Biochemist: The target is an HK97 gp10 family phage protein: MANFEEELPRELIKQFEGLEDNATEMMKEMTKVGADIVYKNVKSNMKKSFKTTKALEKGLRITKVYRTSNDEIASKIAFYGYDKEKKSKQYPSGVPIPLIALAREYGTSSGEKKKPFFRKSFKKKEIEDAMLKIQEKYLPKE

The starting design is a 64-residue minibinder: MLKIRIFWSAFALSEDKLDPIVKFFGSKEDAIELLEAIKRDVKKNSGDPEEIEQLESLIKLLKS

Structure prediction before any mutation:
């Protein structure tokens, strides 16, 4: 899947010695602002790349910031739910929205041309610039 | 050392979602091809071994 990762420099982490809760708070805020940028960009890129639907747009969700089992601060942007306007014998509850999104991103063998929209949304410089502003808010402390 | 991850995953879903994927893409072969493409993208972007392992497990199930 499309992904953004950043490892904080050891020099930055050292400035939080004895203030570990402040470093965690900074990282959560950085993650939130970065995830919001990706979410906004996904919605924008969908409209540029193909004819969207309300179901597809409403299916796009962003998780709360959480700590993973690998001790990472994370947020996930994903599609959830069913397009109930696309009920059929094969899909009596509607087509799963994540499958619609995958078909747009990767295409299908049955003739749908790929139209990458999600991977284009992880604009590294935009995310990094926003995260640096959050770092400036926490460092240096007066 | 603390890391930040912001990611997209369509495969936070369980193994019971493989049937809808096969039906949507038309065959096990097409579903495998999709999962292989996703695995290549994960390797290019994050290289996350947990996601790669999960994708490889799903591909093995489709081939069995």
């Amino acid at each position: 899947m499309a992904n953004f990762e950043e490892e904080l420099p050891r020099e930055l982490i050292k400035q939080f010695e004895g203030l570990e809760d402040n470093a965690t708070e900074m990282m959560k805020e950085m993650t939130k602002v970065g995830a919001d940028i990706v979410y906004k960009n996904v919605k924008s890129n969908m409209k540029k790349s193909f004819k969207t639907t309300k179901a597809l747009e409403k299916g796009l969700r962003i998780t709360k910031v959480y700590r993973t089992s690998n001790d990472e601060i994370a947020s996930k942007i994903a599609f959830y739910g069913y397009d109930k306007e696309k009920k059929s014998k094969q899909y009596p509850s509607g087509v799963p929205i994540p499958l619609i999104a995958l078909a747009r991103e990767y295409g299908t063998s049955s003739g749908e041309k790929k139209k990458p929209f999600f991977r284009k949304s992880f604009k590294k410089k935009e995310i990094e610039d926003a995260m640096l502003k959050i770092q400036e808010k926490y460092l240096p402390k007066e | 050392m603390l890391k930040i991850r912001i990611f997209w995953s369509a495969f936070a879903l369980s193994e019971d979602k493989l049937d809808p994927i096969v039906k949507f893409f038309g065959s096990k072969e097409d579903a495998i091809e999709l999962l292989e493409a996703i695995k290549r993208d994960v390797k290019k972007n994050s290289g996350d071994p947990e996601e790669i392992e999960q994708l490889e497990s799903l591909i093995k199930l489709l081939k069995s």

What is the site like?

Structural biologist: It includes target strands around Phe4 and Ile77, helices bearing Met27, Leu102 and Tyr106, and nearby loops. The starting binder has no reliable placement there. Every structure and outcome here is a computed prediction, not a measurement.

Biochemist: Does F7D, in the binder's strand, weaken or strengthen binding?

Structural biologist: It is predicted to strengthen it, and this variant becomes the parent, the design we build on. The binder now docks, with Asp7 forming backbone hydrogen bonds to target Ser75 and Ile77. Those bonds need no particular side chain, so they don't explain aspartate's advantage.

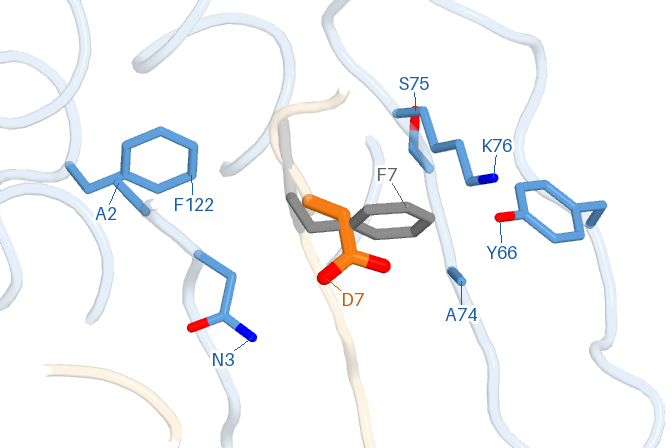
F7D, with the old side chain gray, the new one orange, and target residues including Ser75 and Lys76 blue. Dashes in these pictures mark polar contacts in a single prediction; some don't hold up in repeat predictions, and the text doesn't count them.

Biochemist: Binder Asp7 pairs with that strand, Trp8 lies against target Tyr106, Phe118 and Phe122, and Asp30 hydrogen-bonds to target Ser109. With D7F, W8Q and D30N, would binding remain the same?

Structural biologist: No, it should decrease, and the docking becomes uncertain. Taking a large ring from an aromatic patch is a plausible cause, but the three substitutions can't be separated.

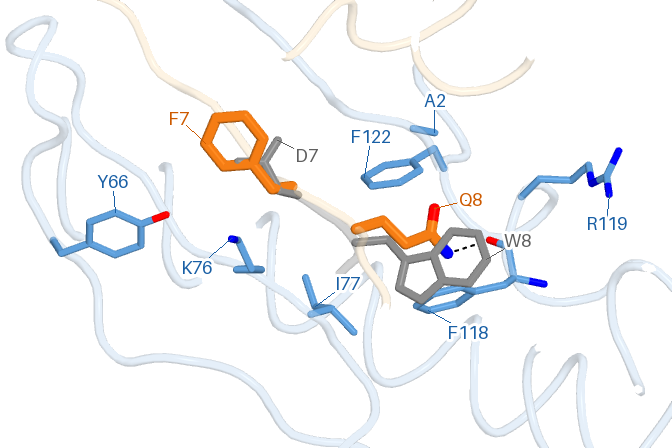
W8Q and D7F near target Lys76, Ile77, Phe118 and Phe122.

Biochemist: I only have budget for improvements. Pro20, in the binder's first helix, grazes target Tyr91 and Leu99. Does P20Y qualify?

Structural biologist: It doesn't; predicted binding is flat. The tyrosine rests against target Tyr91, apparently adding little, so the parent stays.

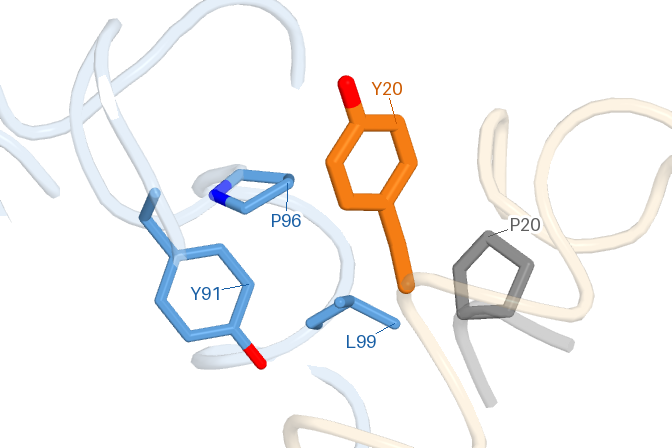
P20Y beside target Tyr91, Pro96 and Leu99.

Biochemist: Ile6 in the binder's strand touches target Phe4, Gly34 and Ala35, while Ile38 in its second helix meets target Tyr106. Could I6V with I38F weaken the interaction?

Structural biologist: Yes, that is the prediction, and no dependable pose remains. Valine may leave a gap, or phenylalanine may crowd its neighbours.

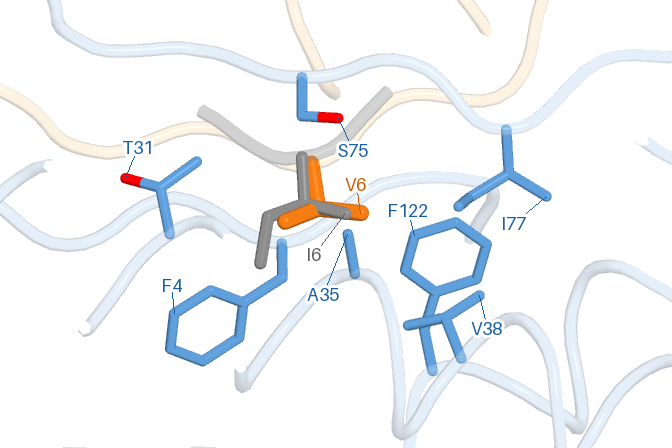
I6V among target Phe4, Thr31, Ala35 and Val38.

Biochemist: Binder loop residue Leu2 touches target Ile13 and bonds to the backbone of target Leu8. Does L2R, with D7F in the paired strand, undermine the parent?

Structural biologist: No, it keeps pace in the prediction, though it isn't adopted. Arg2 adds a salt bridge to target Glu7 but approaches the target's positive Arg10. Phe7 keeps the backbone bonds and touches target Asn3, Ser75 and Lys76, so aspartate isn't essential in this setting.

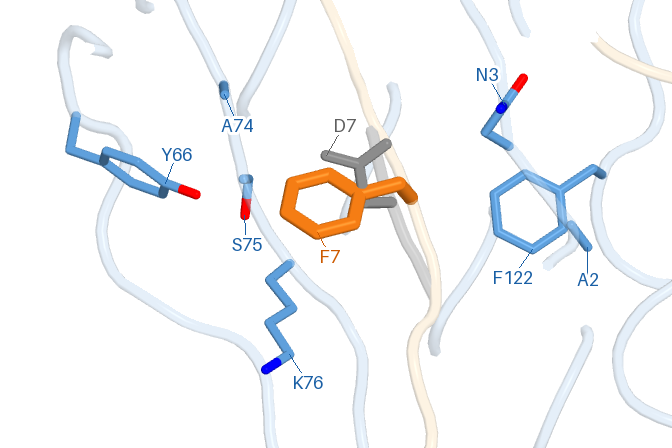
D7F near target Asn3, Ser75 and Lys76.

Biochemist: Asp41, in the binder's second helix, hydrogen-bonds to target Tyr106 and forms a salt bridge with target Arg119. Does D41N weaken or strengthen binding?

Structural biologist: It weakens predicted binding, leaving the placement unsure. Asparagine is similar in size but neutral, which suggests that the charge pairing matters.

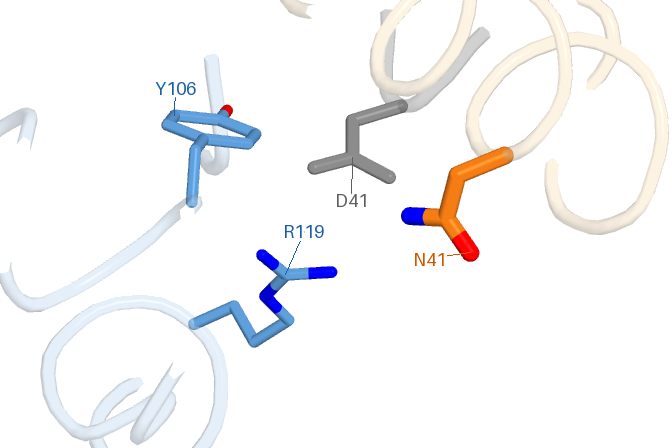
D41N laid onto the parent's pose, with target Tyr106 and Arg119.

Biochemist: Binder Ile4 touches target Met27, Met30 and Thr31, Trp8 occupies the aromatic patch, and loop residue Ala10 meets target Leu102. Would binding hold with I4V, W8E and A10I?

Structural biologist: No, it is expected to fall, with no clear docking. Burying glutamate's charge among aromatic rings could be costly, although that substitution isn't isolated.

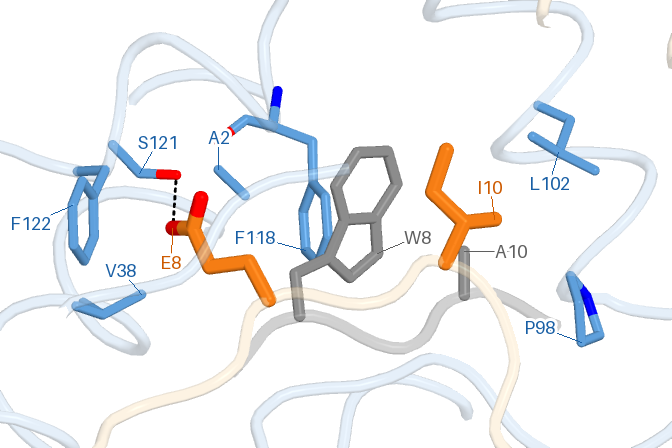
W8E and A10I near target Leu102, Phe118 and Phe122.

Biochemist: Ser46, in the binder's second helix, only brushes target Asn3 and Glu5. Does S46G, with W8E in the aromatic patch, earn a place in my budget?

Structural biologist: It doesn't; predicted binding goes down and the pose is again unresolved. Losing Trp8 is the recurring suspect, though glycine could also loosen the helix.

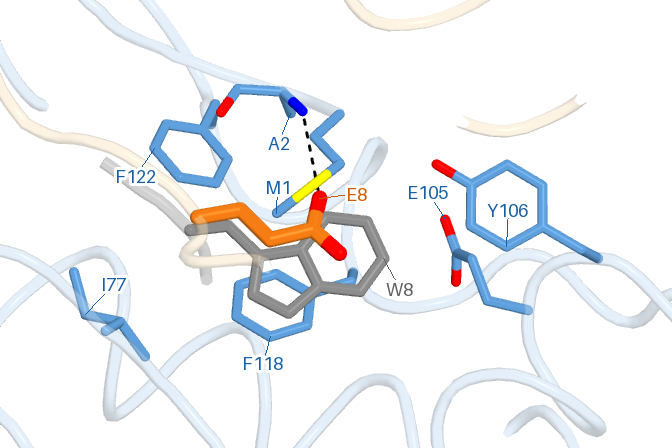
W8E beside target Glu105, Tyr106, Phe118 and Phe122.

Biochemist: Binder Ala10 touches only target Leu102, and Asp30 bonds to target Ser109. Could A10I with D30E weaken the interaction?

Structural biologist: Unlikely; it is predicted to strengthen it greatly, making this the new parent. Ile10 bonds to the backbone of target Phe79 and nestles among that residue, Ala101, Leu102, Glu105 and Phe118. Glu30 keeps the bond to target Ser109 and adds packing there. Filling the largely hydrophobic pocket seems the likelier reason, but both changed together.

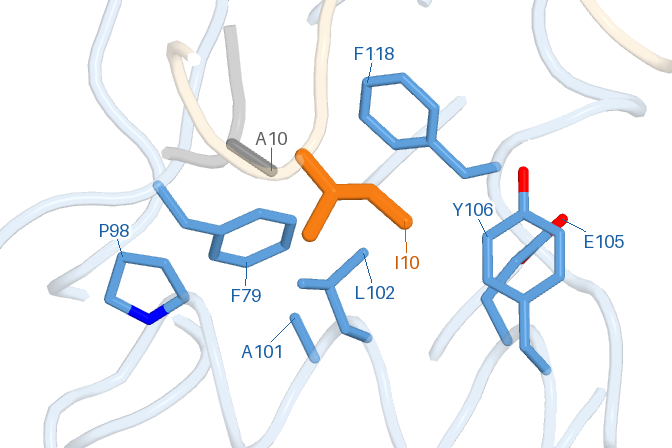
A10I among target Phe79, Ala101, Leu102, Glu105 and Phe118.

Biochemist: Binder Leu2 now touches target Met27, Arg67 and Asp71. Phe24, in the first helix, meets target Val95, Leu99 and Ala103, and Glu30 holds target Ser109. Do L2R, F24Y and E30D undermine that?

Structural biologist: No, the prediction says they build on it, and all three carry forward. Arg2 makes a salt bridge to target Asp71 and hydrogen bonds to target Thr24 and the Leu8 backbone, despite the target's nearby Arg67. Tyr24 trades target Ala103 for Tyr91, and Asp30 retains its hydrogen bond. The added polar contacts may help, but no substitution gets sole credit.

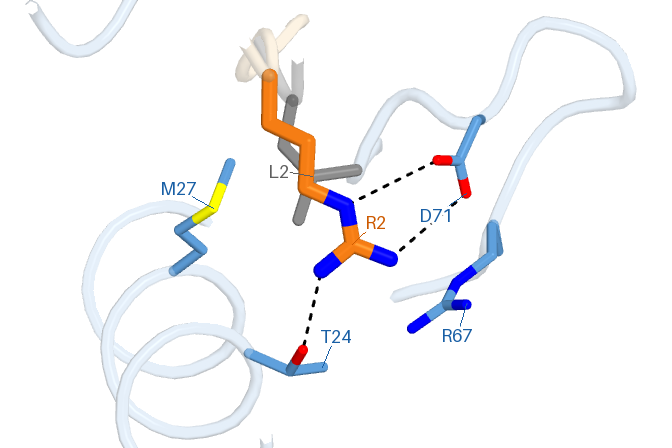
L2R with target Thr24, Met27, Arg67 and Asp71.

Biochemist: Binder Ile6 lies against target Phe4, Ile10 fills its pocket, and loop residue Asp48 bonds to target Asn3. Do I6T, I10N and D48E weaken or strengthen binding?

Structural biologist: They weaken it sharply in the prediction, and no trustworthy pose survives. Making two hydrophobic contacts polar probably costs much of the packing, while glutamate's share is unknown.

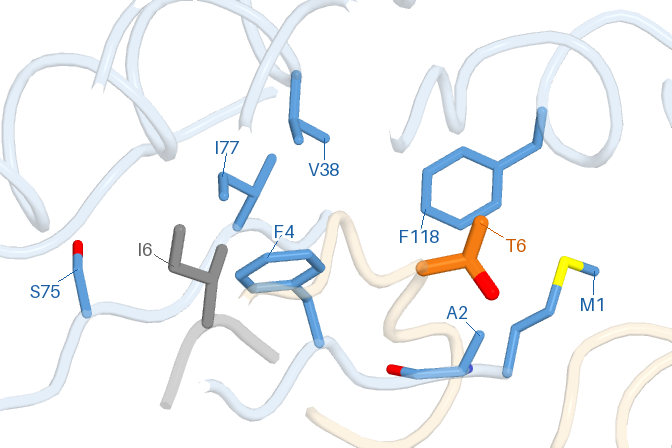
I6T laid onto the parent's pose, near target Phe4, Val38 and Ile77.

Biochemist: Lys3 in the binder's strand forms a salt bridge with target Glu7 and a backbone bond with target Ile73. If K3G were the only difference, would binding remain the same?

Structural biologist: No, modelled binding decreases. The backbone bond survives, but the salt bridge goes, and binder Arg2 loses its bonds to target Leu8 and Thr24. Lost charge and added flexibility may both unsettle this end.

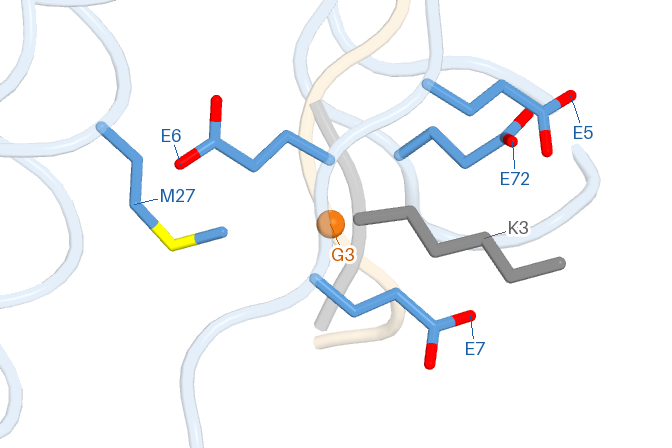
K3G near target Glu5, Glu7 and Glu72.

Biochemist: Binder Trp8 now touches target residues including Phe4, Val38, Ile77, Phe118 and Phe122. Glu51, in the third helix, touches target Met1. Does W8F with E51Y qualify as an improvement?

Structural biologist: It doesn't; computed binding is level, so the parent stays. Phe8 keeps the pocket contacts except target Phe4, and Tyr51 still meets target Met1. A smaller aromatic ring appears sufficient here.

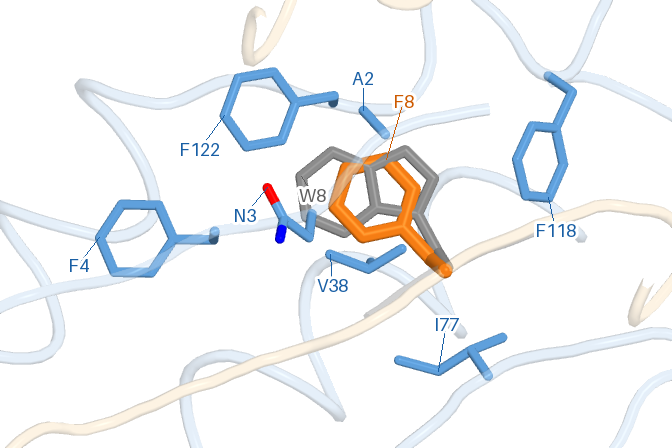
W8F among target Phe4, Val38, Ile77, Phe118 and Phe122.

Biochemist: Binder Lys3 pairs with target Glu7, and Ile4 bonds to the backbone of target Glu6 while touching the Met27 helix. Could K3G with I4V weaken the interaction?

Structural biologist: Yes, it is predicted to. Val4 reaches target Met131 but loses its backbone bond. The Lys3 salt bridge and Arg2 hydrogen bonds vanish as with K3G alone, so glycine could account for the decline.

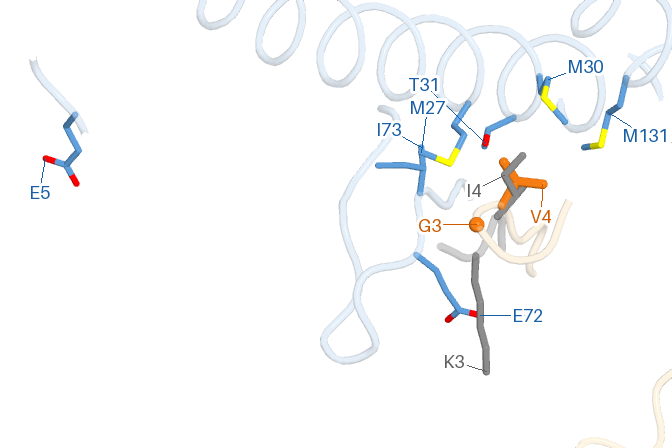
I4V and K3G near target Glu5, Met27, Met30 and Met131.

Biochemist: Binder Ser9 touches target Met1 and bonds to the backbone of target Ile77. Phe11, in the following loop, covers target Pro98, Leu99 and Leu102. Do S9A and F11V, with I4V beside target Met27, undermine the parent?

Structural biologist: Yes, predicted binding falls steeply. Val11 leaves that patch and only skims target Ala78, Ala9 exchanges target Met1 for Lys76, and Val4 loses target Met30 and Thr31. The missing ring may contribute, but this variant can't apportion the loss.

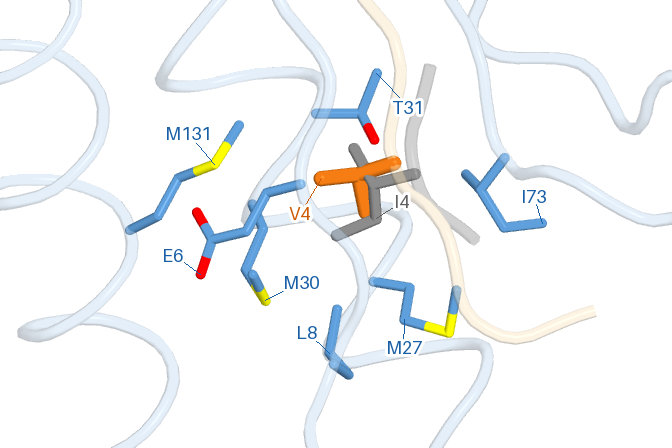
I4V with target Glu6, Met27, Met30, Thr31 and Met131.

Biochemist: Does I4V alone, where the isoleucine meets target Glu6, Met27, Met30 and Thr31, weaken or strengthen binding?

Structural biologist: Neither; predicted binding is steady, and the parent stays. Valine loses the backbone bond but keeps the helix contacts and adds target Met131. That points toward its companion substitutions in the earlier losses.

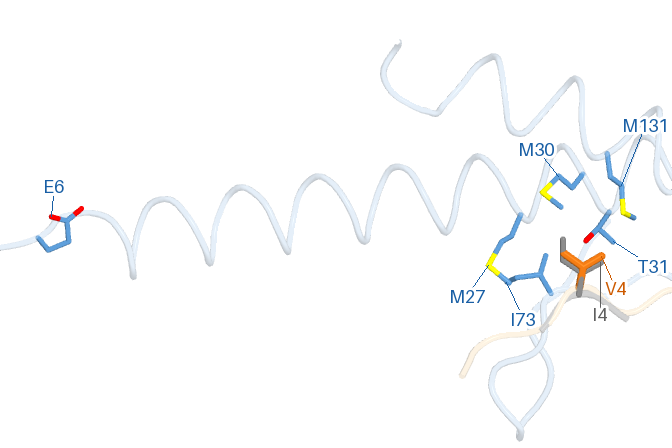
I4V beside target Met27, Met30, Thr31 and Met131.

Biochemist: And if S9A, at the strand position touching target Met1 and Ile77, were the only difference, would binding stay the same?

Structural biologist: No, a large decrease is predicted. Ala9 keeps the backbone bond and touches target Lys76 instead of Met1, while binder Trp8 loses packing against target Ala2 and Asn3. The hydroxyl may help position this segment, but the contacts don't explain so large a drop.

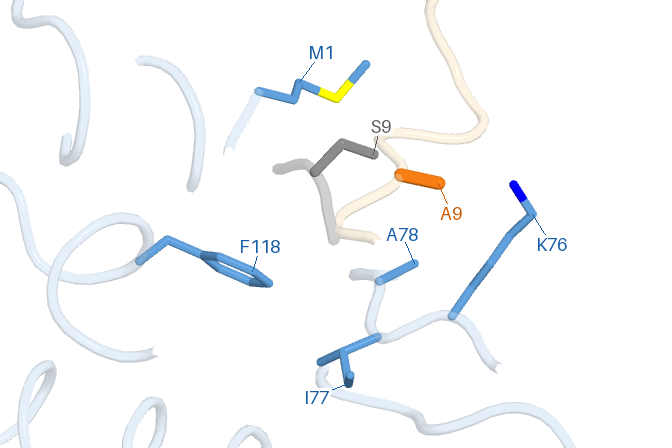
S9A near target Met1, Lys76 and Ile77.

Biochemist: Which design comes out best overall?

Structural biologist: The one carrying L2R, F7D, A10I and F24Y, which docks confidently and is predicted to bind far better than the start: MRKIRIDWSIFALSEDKLDPIVKYFGSKEDAIELLEAIKRDVKKNSGDPEEIEQLESLIKLLKS

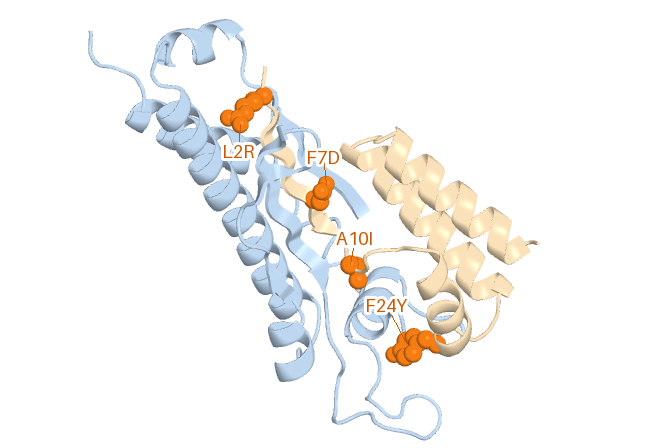
The final complex, with the target pale blue, the binder pale orange and side chains differing from the start as orange spheres.

Biochemist: So what does this target want from a binder?

Structural biologist: The predictions favor a binder strand, residues 3 to 9, whose backbone pairs with two target strands. Its side chains supply hydrophobic packing: isoleucine or valine at 4, isoleucine at 6 and an aromatic ring at 8. Binder Ile10 and Phe11 extend that packing around target Leu102, although positions 6, 8, 10 and 11 only change in combinations.

Around that core, they favor binder Ser9, Lys3 facing target Glu7, Asp41 facing target Arg119, and probably Arg2 near target Asp71. Binder Asp7 helps in the starting context, and Tyr24 accompanies a gain. They argue against polar replacements at 6, 8 and 10, glycine at 3, neutralizing 41, and even the small step from serine to alanine at 9.